# Shaping a nanobody interface against FliT

The target is the flagellar protein FliT from Aeromonas, or possibly one domain of it. The site is a mostly helical surface where exposed hydrophobic side chains lie among polar and charged ones.

Target sequence: MATLALASLQQALTENYEQIESLLASKSYDIALVSMDYRQSLIERLLLLVENDPTLKQDAILLATVLSRQEESMKKVASDHHQVIFKKLSSIGLASKAKQIYSVNSKEF

Starting nanobody (VHH) sequence: QVQLQESGGGLVQPGGSLRLSCAASGSTSPPKLMGWYRQPPGKQREWVATITSDGSTAYADSVKGRFAISRDNAKNTVYLQMNDLKPEDTAVYYCNAIYNREKSWGQGTQVTVSS

In silico complex, binder last:
Amino acid sequence: MATLALASLQQALTENYEQIESLLASKSYDIALVSMDYRQSLIERLLLLVENDPTLKQDAILLATVLSRQEESMKKVASDHHQVIFKKLSSIGLASKAKQIYSVNSKEF
Amino acid sequence: QVQLQESGGGLVQPGGSLRLSCAASGSTSPPKLMGWYRQPPGKQREWVATITSDGSTAYADSVKGRFAISRDNAKNTVYLQMNDLKPEDTAVYYCNAIYNREKSWGQGTQVTVSS
């Protein structure tokens, strides 16, 4: 059962991704790093939300797939040009970790 | 904890100008980022402009050259000067602020560009 809290996080993550992509495209790296700190907090809230309500697991797995694609796109823009951005994106890879966890669990369930 | 108050929205003719303001209060730390998003009718909210506490700015492509974001750190206030307004700029404009990995939003102010 999806809740309004999950839908709000999904919208916030989408808006965050669009902002970060625009910032990276314009080479506004210092601004992008602040926005990535915010993204990390959103991902931490997502993991906590699902830990507290396992009925959200299937919806969270779908969201984690979207987040993984977003992270790959941001890494592509950043990778050969700015190591600080690349390291930050790798450190907030909770979306990839969440996808891995939920993919394994959904098969075992 | 932080409260954001927007003002300056309204009805304007195409080609006109508006200046939006947003004051942040209720925090002892200045926000690292302040900025604007907008939600056009029937569409998802989209990023418009962002400014850091040290004055670095960034803009969405659709508004570059027409909009200017500025900030008064003494007042913890961000401004959006909107020039050469077009009907597609019609939206609810939301102020936001980021500090300590948290984002706060204002209530929104309506901007309508119509002849």
């Amino acid at each position: 059962m999806a809740t309004l809290a999950l839908a709000s996080l999904q919208q916030a993550l989408t808006e965050n991704y669009e902002q970060i992509e625009s910032l990276l495209a314009s080479k506004s790296y210092d601004i992008a790093l602040v926005s990535m700190d915010y993204r990390q907090s959103l991902i931490e809230r997502l993991l906590l939300l699902v830990e507290n309500d396992p009925t959200l697991k299937q919806d969270a797995i779908l969201l984690a797939t979207v987040l993984s694609r977003q992270e790959e796109s941001m890494k592509k823009v950043a990778s050969d040009h700015h190591q600080v951005i690349f390291k930050k994106l790798s450190s907030i890879g909770l979306a990839s970790k969440a996808k891995q966890i939920y993919s394994v669990n959904s098969k075992e369930f | 904890q932080v409260q954001l108050q927007e003002s300056g929205g309204g009805l304007v003719q195409p080609g006109g100008s508006l200046r939006l303001s947003c004051a942040a209060s209720g925090s002892t730390s200045p926000p690292k980022l302040m900025g604007w998003y907008r939600q056009p009718p029937g569409k998802q909210r989209e990023w418009v402009a962002t400014i850091t506490s040290d004055g670095s700015t960034a803009y969405a492509d659709s508004v570059k050259g027409r909009f200017a974001i500025s900030r008064d750190n003494a007042k913890n206030t961000v401004y959006l000067q909107m020039n050469d307004l077009k009907p597609e700029d019609t939206a609810v404009y939301y102020c936001n602020a980021i500090y300590n990995r948290e984002k706060s939003w204002g209530q929104g102010t309506q901007v309508t560009v119509s002849s």

All structures here are predicted, and every change in binding is computed from them rather than measured. Numbering runs sequentially along each chain and follows no antibody scheme.

At the start, the binder's CDR1 and CDR2 loops cover target Ile31 and Val34. CDR3 lies along target Asp37 to Arg45, including Tyr38, while the framework meets target Glu15, Gln19, Ser22 and Leu23. Each variant is made from, and compared with, the incumbent, meaning the best design so far.

## CDR3 and CDR1 along the target helix

Binder Lys103 to Met, in CDR3, scores far above the starting design. Both side chains rest against target Tyr38. Methionine is long and flexible like lysine but uncharged, so it probably covers the aromatic ring without the cost of drawing a charge away from water. This variant becomes the incumbent.

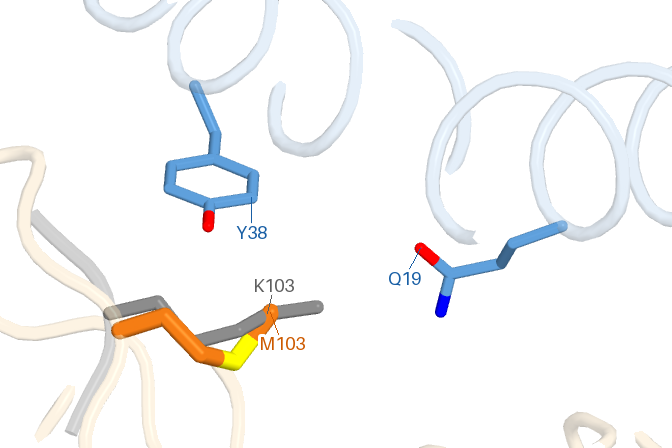
Lys103 to Met near target Gln19 and Tyr38, with the old side chain gray, the new one orange and target residues blue. These views use one predicted model apiece and draw its polar contacts as dashes; the discussion ignores those that don't recur across predictions.

Binder Glu102 to Asp, also in CDR3, is strongly disfavored by the calculation. Glu102 forms a salt bridge with target Arg45 in the starting design, but in the incumbent it only grazes target Tyr38. Aspartate keeps the charge on a shorter arm, yet the complex can no longer be placed reliably. So light a contact does not explain the loss.

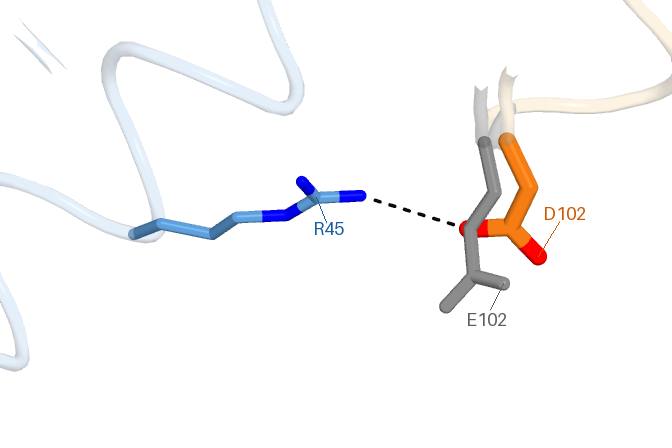
Glu102 to Asp beside target Arg45.

With binder Leu33 to Glu, in CDR1, the modelled interaction gets much weaker. Leucine lies against target Ile31 and Val34, whereas the variant has no dependable binding geometry. A likely reason is that this hydrophobic patch offers a carboxylate nothing to replace its water.

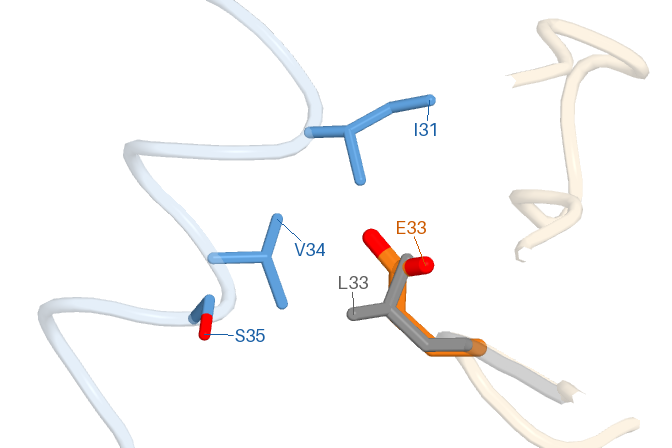
Leu33 to Glu, overlaid on the earlier design's pose, with target Ile31, Val34 and Ser35.

Binder Leu33 to Phe in CDR1, with Arg101 to Gly and Met103 to Gly in CDR3, is predicted to be very harmful. In the incumbent, Leu33 and Met103 make nonpolar contacts, while Arg101 has a backbone hydrogen bond with target Ser41 and a salt bridge to target Glu44. The variant's placement is uncertain. Glycines remove side chains and may loosen the loop, but no single substitution can be blamed.

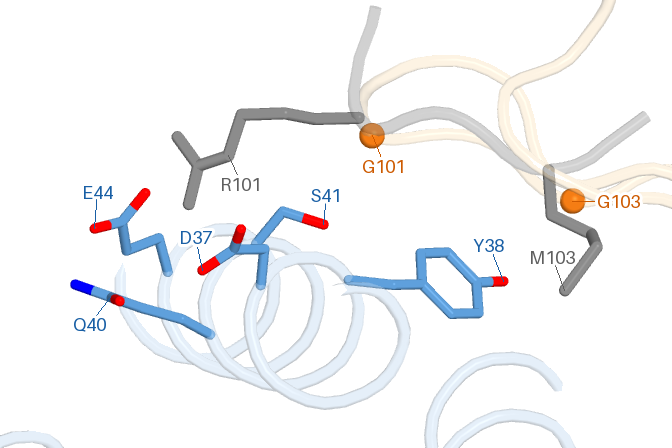
Arg101 to Gly and Met103 to Gly, facing target Tyr38, Ser41 and Glu44.

Binder Met103 to Gln scores far below the incumbent. Methionine covers target Tyr38, and with glutamine no trustworthy arrangement emerges. The two are similar in size, so this result, together with the lysine comparison, suggests that the position prefers a nonpolar side chain.

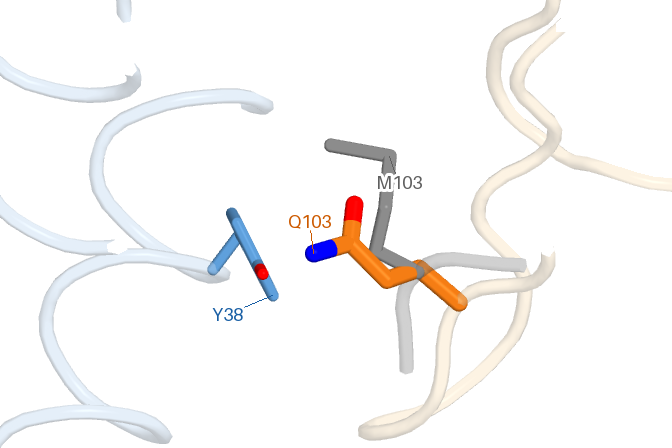
Met103 to Gln, superimposed on the earlier design's pose, beside target Tyr38.

## The CDR2 face and the CDR3 edge

Binder Thr57 to Asp, in CDR2, is predicted to be harmless but brings no gain. Threonine brushes target Ile31, and aspartate brushes target Ser28 and Ile31. Such a peripheral position probably leaves the new charge in water. The incumbent keeps Thr57.

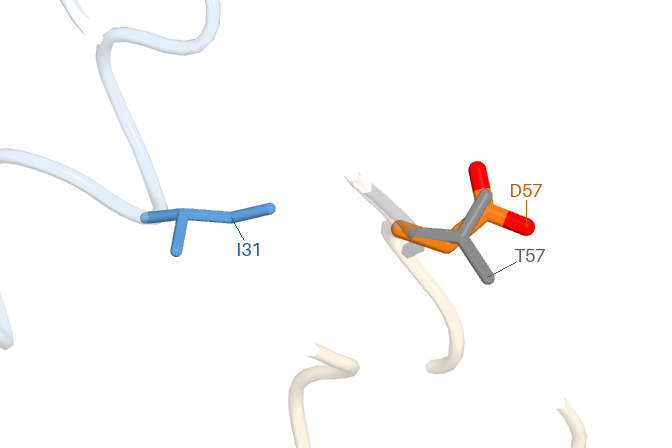
Thr57 to Asp next to target Ile31.

The calculation heavily disfavors binder Thr50 to Ala and Ala58 to Leu in CDR2, combined with Arg101 to Thr in CDR3. Thr50 hydrogen-bonds to target Gln19 and leans on target Ile31, while Ala58 skims target Leu23, Ser28 and Ile31. The variant lacks both the Thr50 hydroxyl and the charge that pairs with target Glu44. Its pose is unresolved, and these losses cannot be separated from the added bulk at 58.

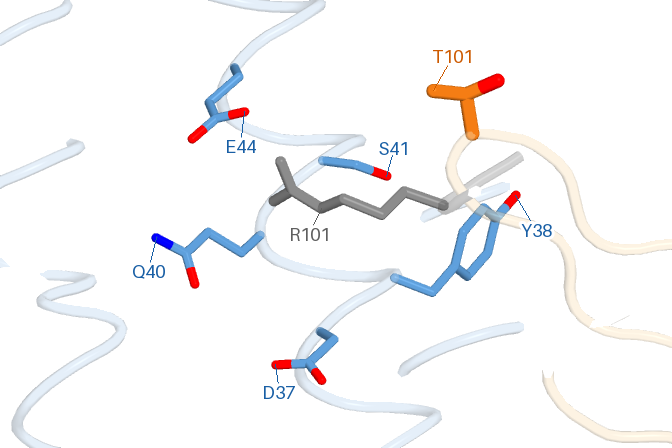
Arg101 to Thr among target Asp37, Gln40, Ser41 and Glu44.

Binder Arg101 to Tyr, on its own, is far inferior by the score. Tyrosine still meets target Ser41 and makes a backbone hydrogen bond with target Arg45, but the salt bridge to target Glu44 and the backbone bond with Ser41 disappear. Elsewhere, binder Leu33 gains contact with target Ser35 and binder Trp105 with target Glu15, while binder Trp47 and Thr50 lose target Gln19, and Thr50 also leaves target Ile31. The nanobody seems to shift, so the cost may extend well beyond the lost charge.

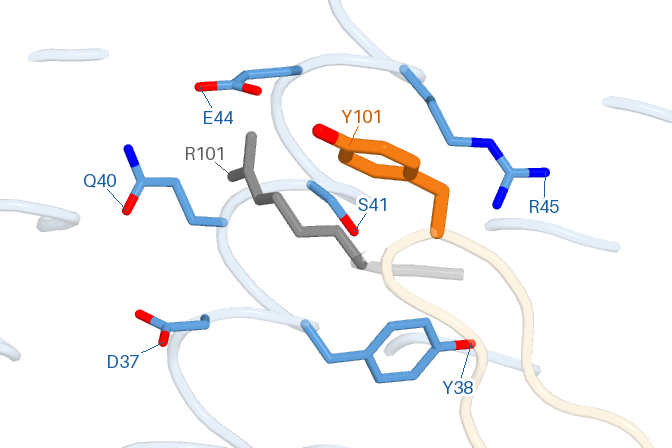
Arg101 to Tyr with target Ser41, Glu44 and Arg45.

Binder Thr52 to Trp, in CDR2, makes the modelled interaction much weaker. Threonine sits against target Ile31, and the tryptophan variant finds no convincing fit. The large, rigid indole may need more room than this spot provides.

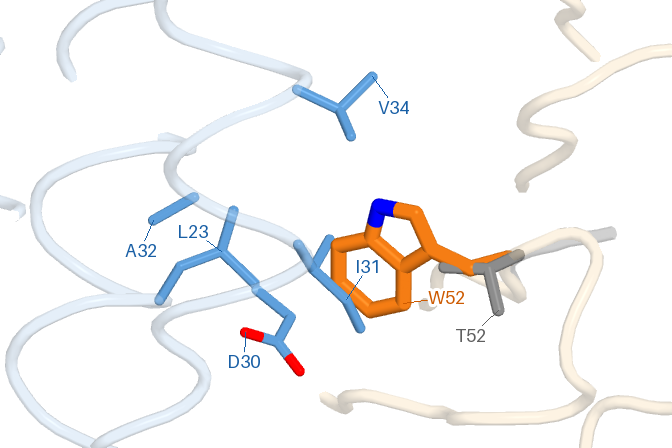
Thr52 to Trp, laid over the earlier design's pose, near target Asp30, Ile31 and Val34.

Binder Thr50 to Ile scores below the incumbent. Isoleucine touches target Gln19, Leu23 and Ile31, but cannot make threonine's hydrogen bond to Gln19. The added nonpolar contact apparently fails to pay for depriving that amide of a partner.

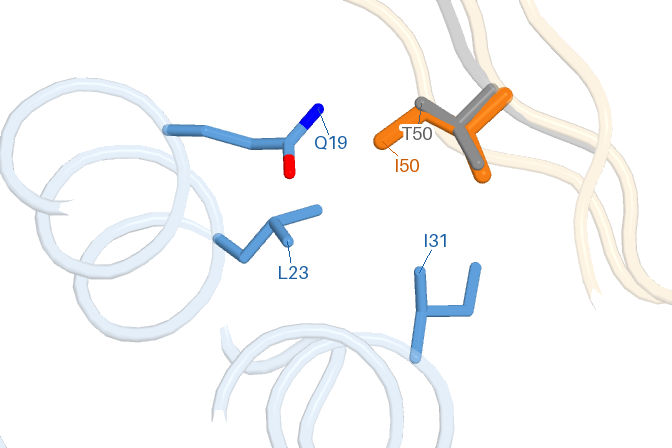
Thr50 to Ile among target Gln19, Leu23 and Ile31.

Binder Thr52 to Ser, Thr57 to Asn and Ala58 to Tyr, all in CDR2, are together predicted to be very harmful. All three original residues touch target Ile31, Thr52 most substantially, and the variant cannot be positioned with confidence. Losing a methyl group at 52 or crowding at 58 could contribute, but neither is tested alone.

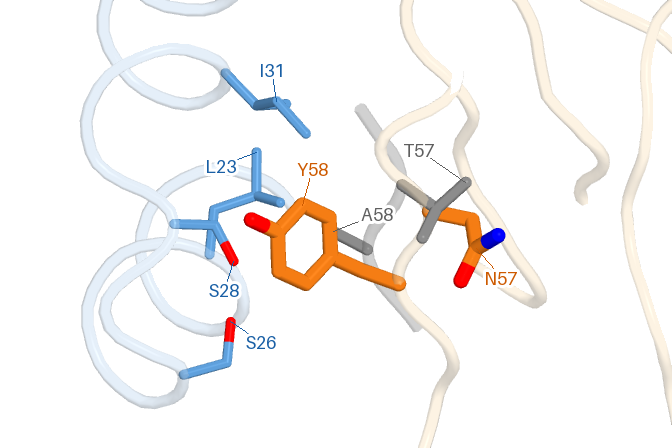
Ala58 to Tyr and Thr57 to Asn near target Leu23, Ser26, Ser28 and Ile31.

Binder Leu33 to Asn in CDR1, with Arg101 to Thr and Glu102 to Ala in CDR3, scores far below the incumbent. The set removes the leucine that covers target Ile31 and Val34, the arginine that pairs with target Glu44, and a glutamate that skims target Tyr38. No reliable structure results, so the contributions remain entangled.

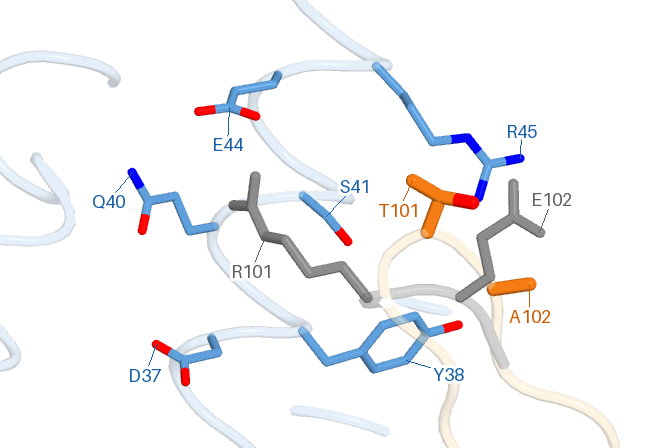
Arg101 to Thr and Glu102 to Ala, facing target Tyr38, Ser41, Glu44 and Arg45.

## Around target Tyr38, Val34 and Ile31

Binder Ile98 to Leu, in CDR3, is favored by the calculation. Both isomers lie against target Tyr38. Elsewhere, binder Arg101 gains a backbone hydrogen bond with target Arg45, and binder Thr50 loses contact with target Ile31. Moving the side-chain branch one carbon outward may let the loop settle more comfortably. Leu98 joins Met103 in the incumbent.

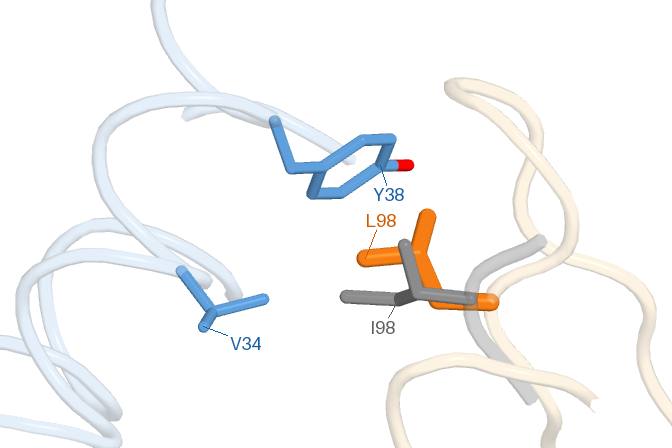
Ile98 to Leu beside target Val34 and Tyr38.

With binder Ser29 to Glu in CDR1, plus Thr52 to Ile and Asp54 to Ser in CDR2, the modelled interaction gets stronger. Where Thr52 meets only target Ile31, isoleucine also reaches target Asp30 and Val34, and binder Thr50 regains Ile31. Ser54 grazes target Asp30, whereas the incumbent's Asp54 has no persistent contact, and neither residue at 29 has one. Broader packing at 52 is a plausible reason, as is less negative charge near Asp30, but neither is isolated. All three substitutions are carried forward.

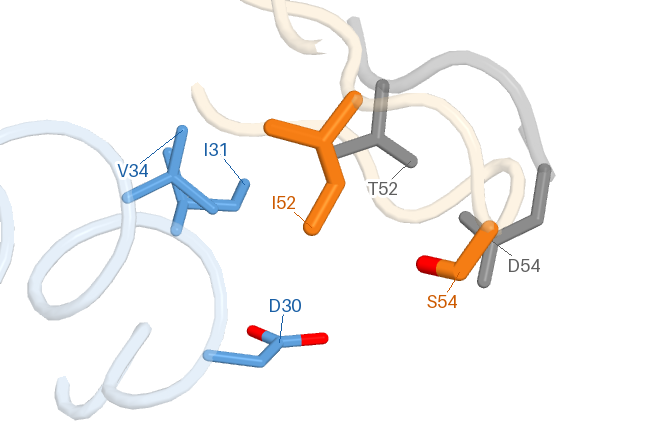
Thr52 to Ile and Asp54 to Ser with target Asp30, Ile31 and Val34.

Binder Leu33 to Phe, now alone, is inferior by the score. Leucine and phenylalanine both rest on target Val34, so the contacts do not explain the difference. Perhaps a flat ring fits here less well than a branched aliphatic chain.

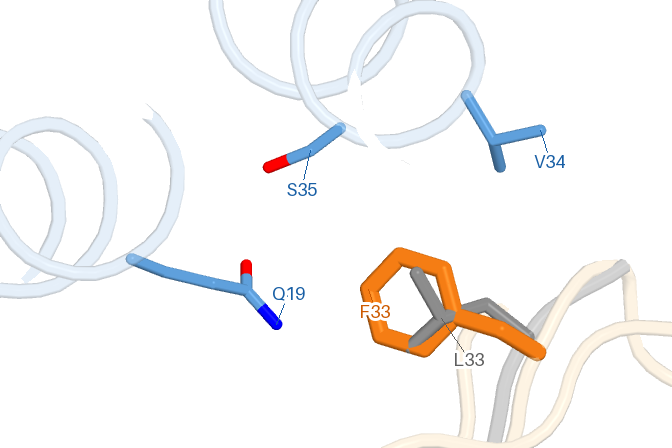
Leu33 to Phe near target Gln19, Val34 and Ser35.

Binder Lys32 to Ala in CDR1, with Arg101 to Ser and Glu102 to Trp in CDR3, scores about level with the incumbent. Position 32 skims target Val34 either way. Ser101 keeps the backbone hydrogen bonds with target Ser41 and Arg45, but loses the packing against Ser41 and the salt bridge to target Glu44. Trp102 lies against target Arg45, which glutamate only brushes, and may offset those losses. The incumbent is unchanged.

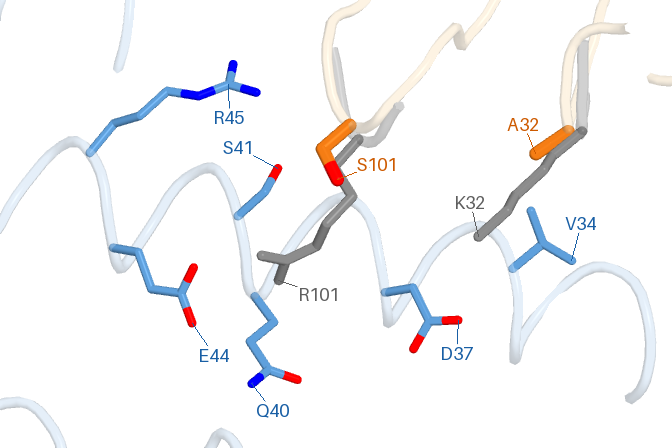
Arg101 to Ser and Lys32 to Ala with target Val34, Ser41, Glu44 and Arg45.

Binder Leu98 to Arg is strongly disfavored by the calculation. Arginine maintains contact with target Tyr38 and adds a hydrogen bond to the backbone of target Val34. Partly burying its charge probably costs more than that bond returns, echoing the comparison of lysine and methionine at binder position 103.

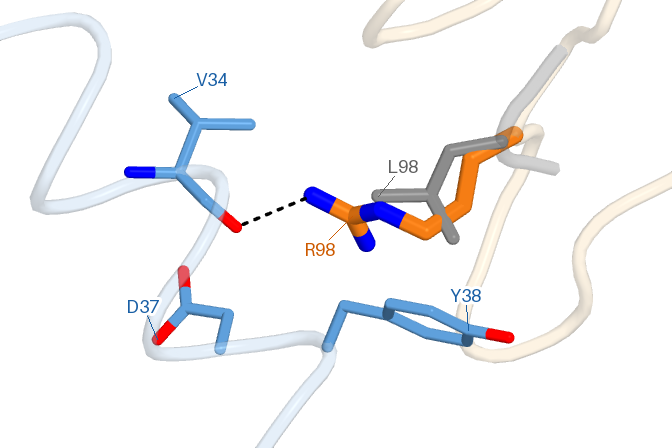
Leu98 to Arg among target Val34, Asp37 and Tyr38.

Binder Ser54 to Leu and Thr57 to Ala in CDR2, with Arg101 to Met in CDR3, are predicted to be harmful as a set. Position 54 loses its light touch on target Asp30, while 57 still grazes target Ile31. Met101 lies along target Asp37 and Ser41 without arginine's salt bridge or backbone hydrogen bonds. Those polar losses are a plausible cause, though the CDR2 substitutions may share in it.

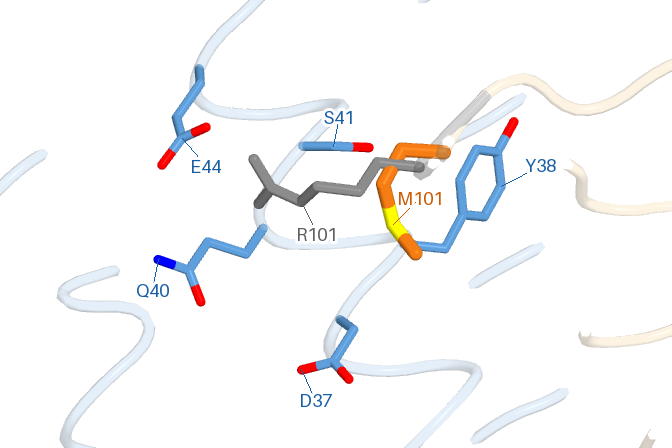
Arg101 to Met facing target Asp37, Ser41 and Glu44.

## The interface as a whole

The best design overall carries Ser29 to Glu, Thr52 to Ile, Asp54 to Ser, Ile98 to Leu and Lys103 to Met. It scores far above the start, and its interface is predicted with confidence.

Final sequence: QVQLQESGGGLVQPGGSLRLSCAASGSTEPPKLMGWYRQPPGKQREWVATIISSGSTAYADSVKGRFAISRDNAKNTVYLQMNDLKPEDTAVYYCNALYNREMSWGQGTQVTVSS

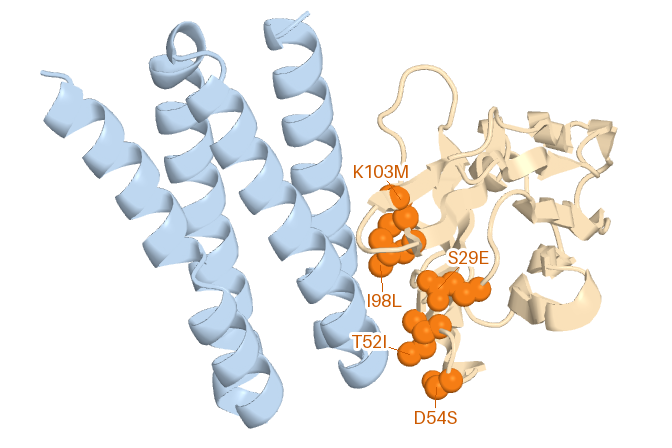
The whole final complex, with the target pale blue, the binder pale orange and side chains that differ from the start as orange spheres.

The predictions favor medium-sized nonpolar side chains over the target's hydrophobic residues. Binder Leu98 and Met103 cover target Tyr38, and binder Leu33 covers target Val34. Binder Ile52, favored as part of a combined change, spans target Asp30, Ile31 and Val34.

Around this core, the favored design keeps polar partners matched. Binder Thr50 offers a hydroxyl to target Gln19. Binder Arg101 pairs with target Glu44 and makes backbone hydrogen bonds with target Ser41 and Arg45; serine, which preserves those backbone bonds, is tolerated there alongside binder Ala32 and Trp102. Other modelled contacts go untested: binder Ser56 with target Asp30 and Ile31, binder Arg45 with target Glu15, and binder Trp47 with target Gln19, Ser22 and Leu23.

On the binder, the predictions argue against arginine at 98, lysine or glutamine at 103, glutamate at 33, isoleucine at 50, aspartate at 102, and the aromatic rings tried at 33, 52 and 101. They favor a close, uncharged fit on the hydrophobic patch, with the surrounding hydrogen bonds left intact.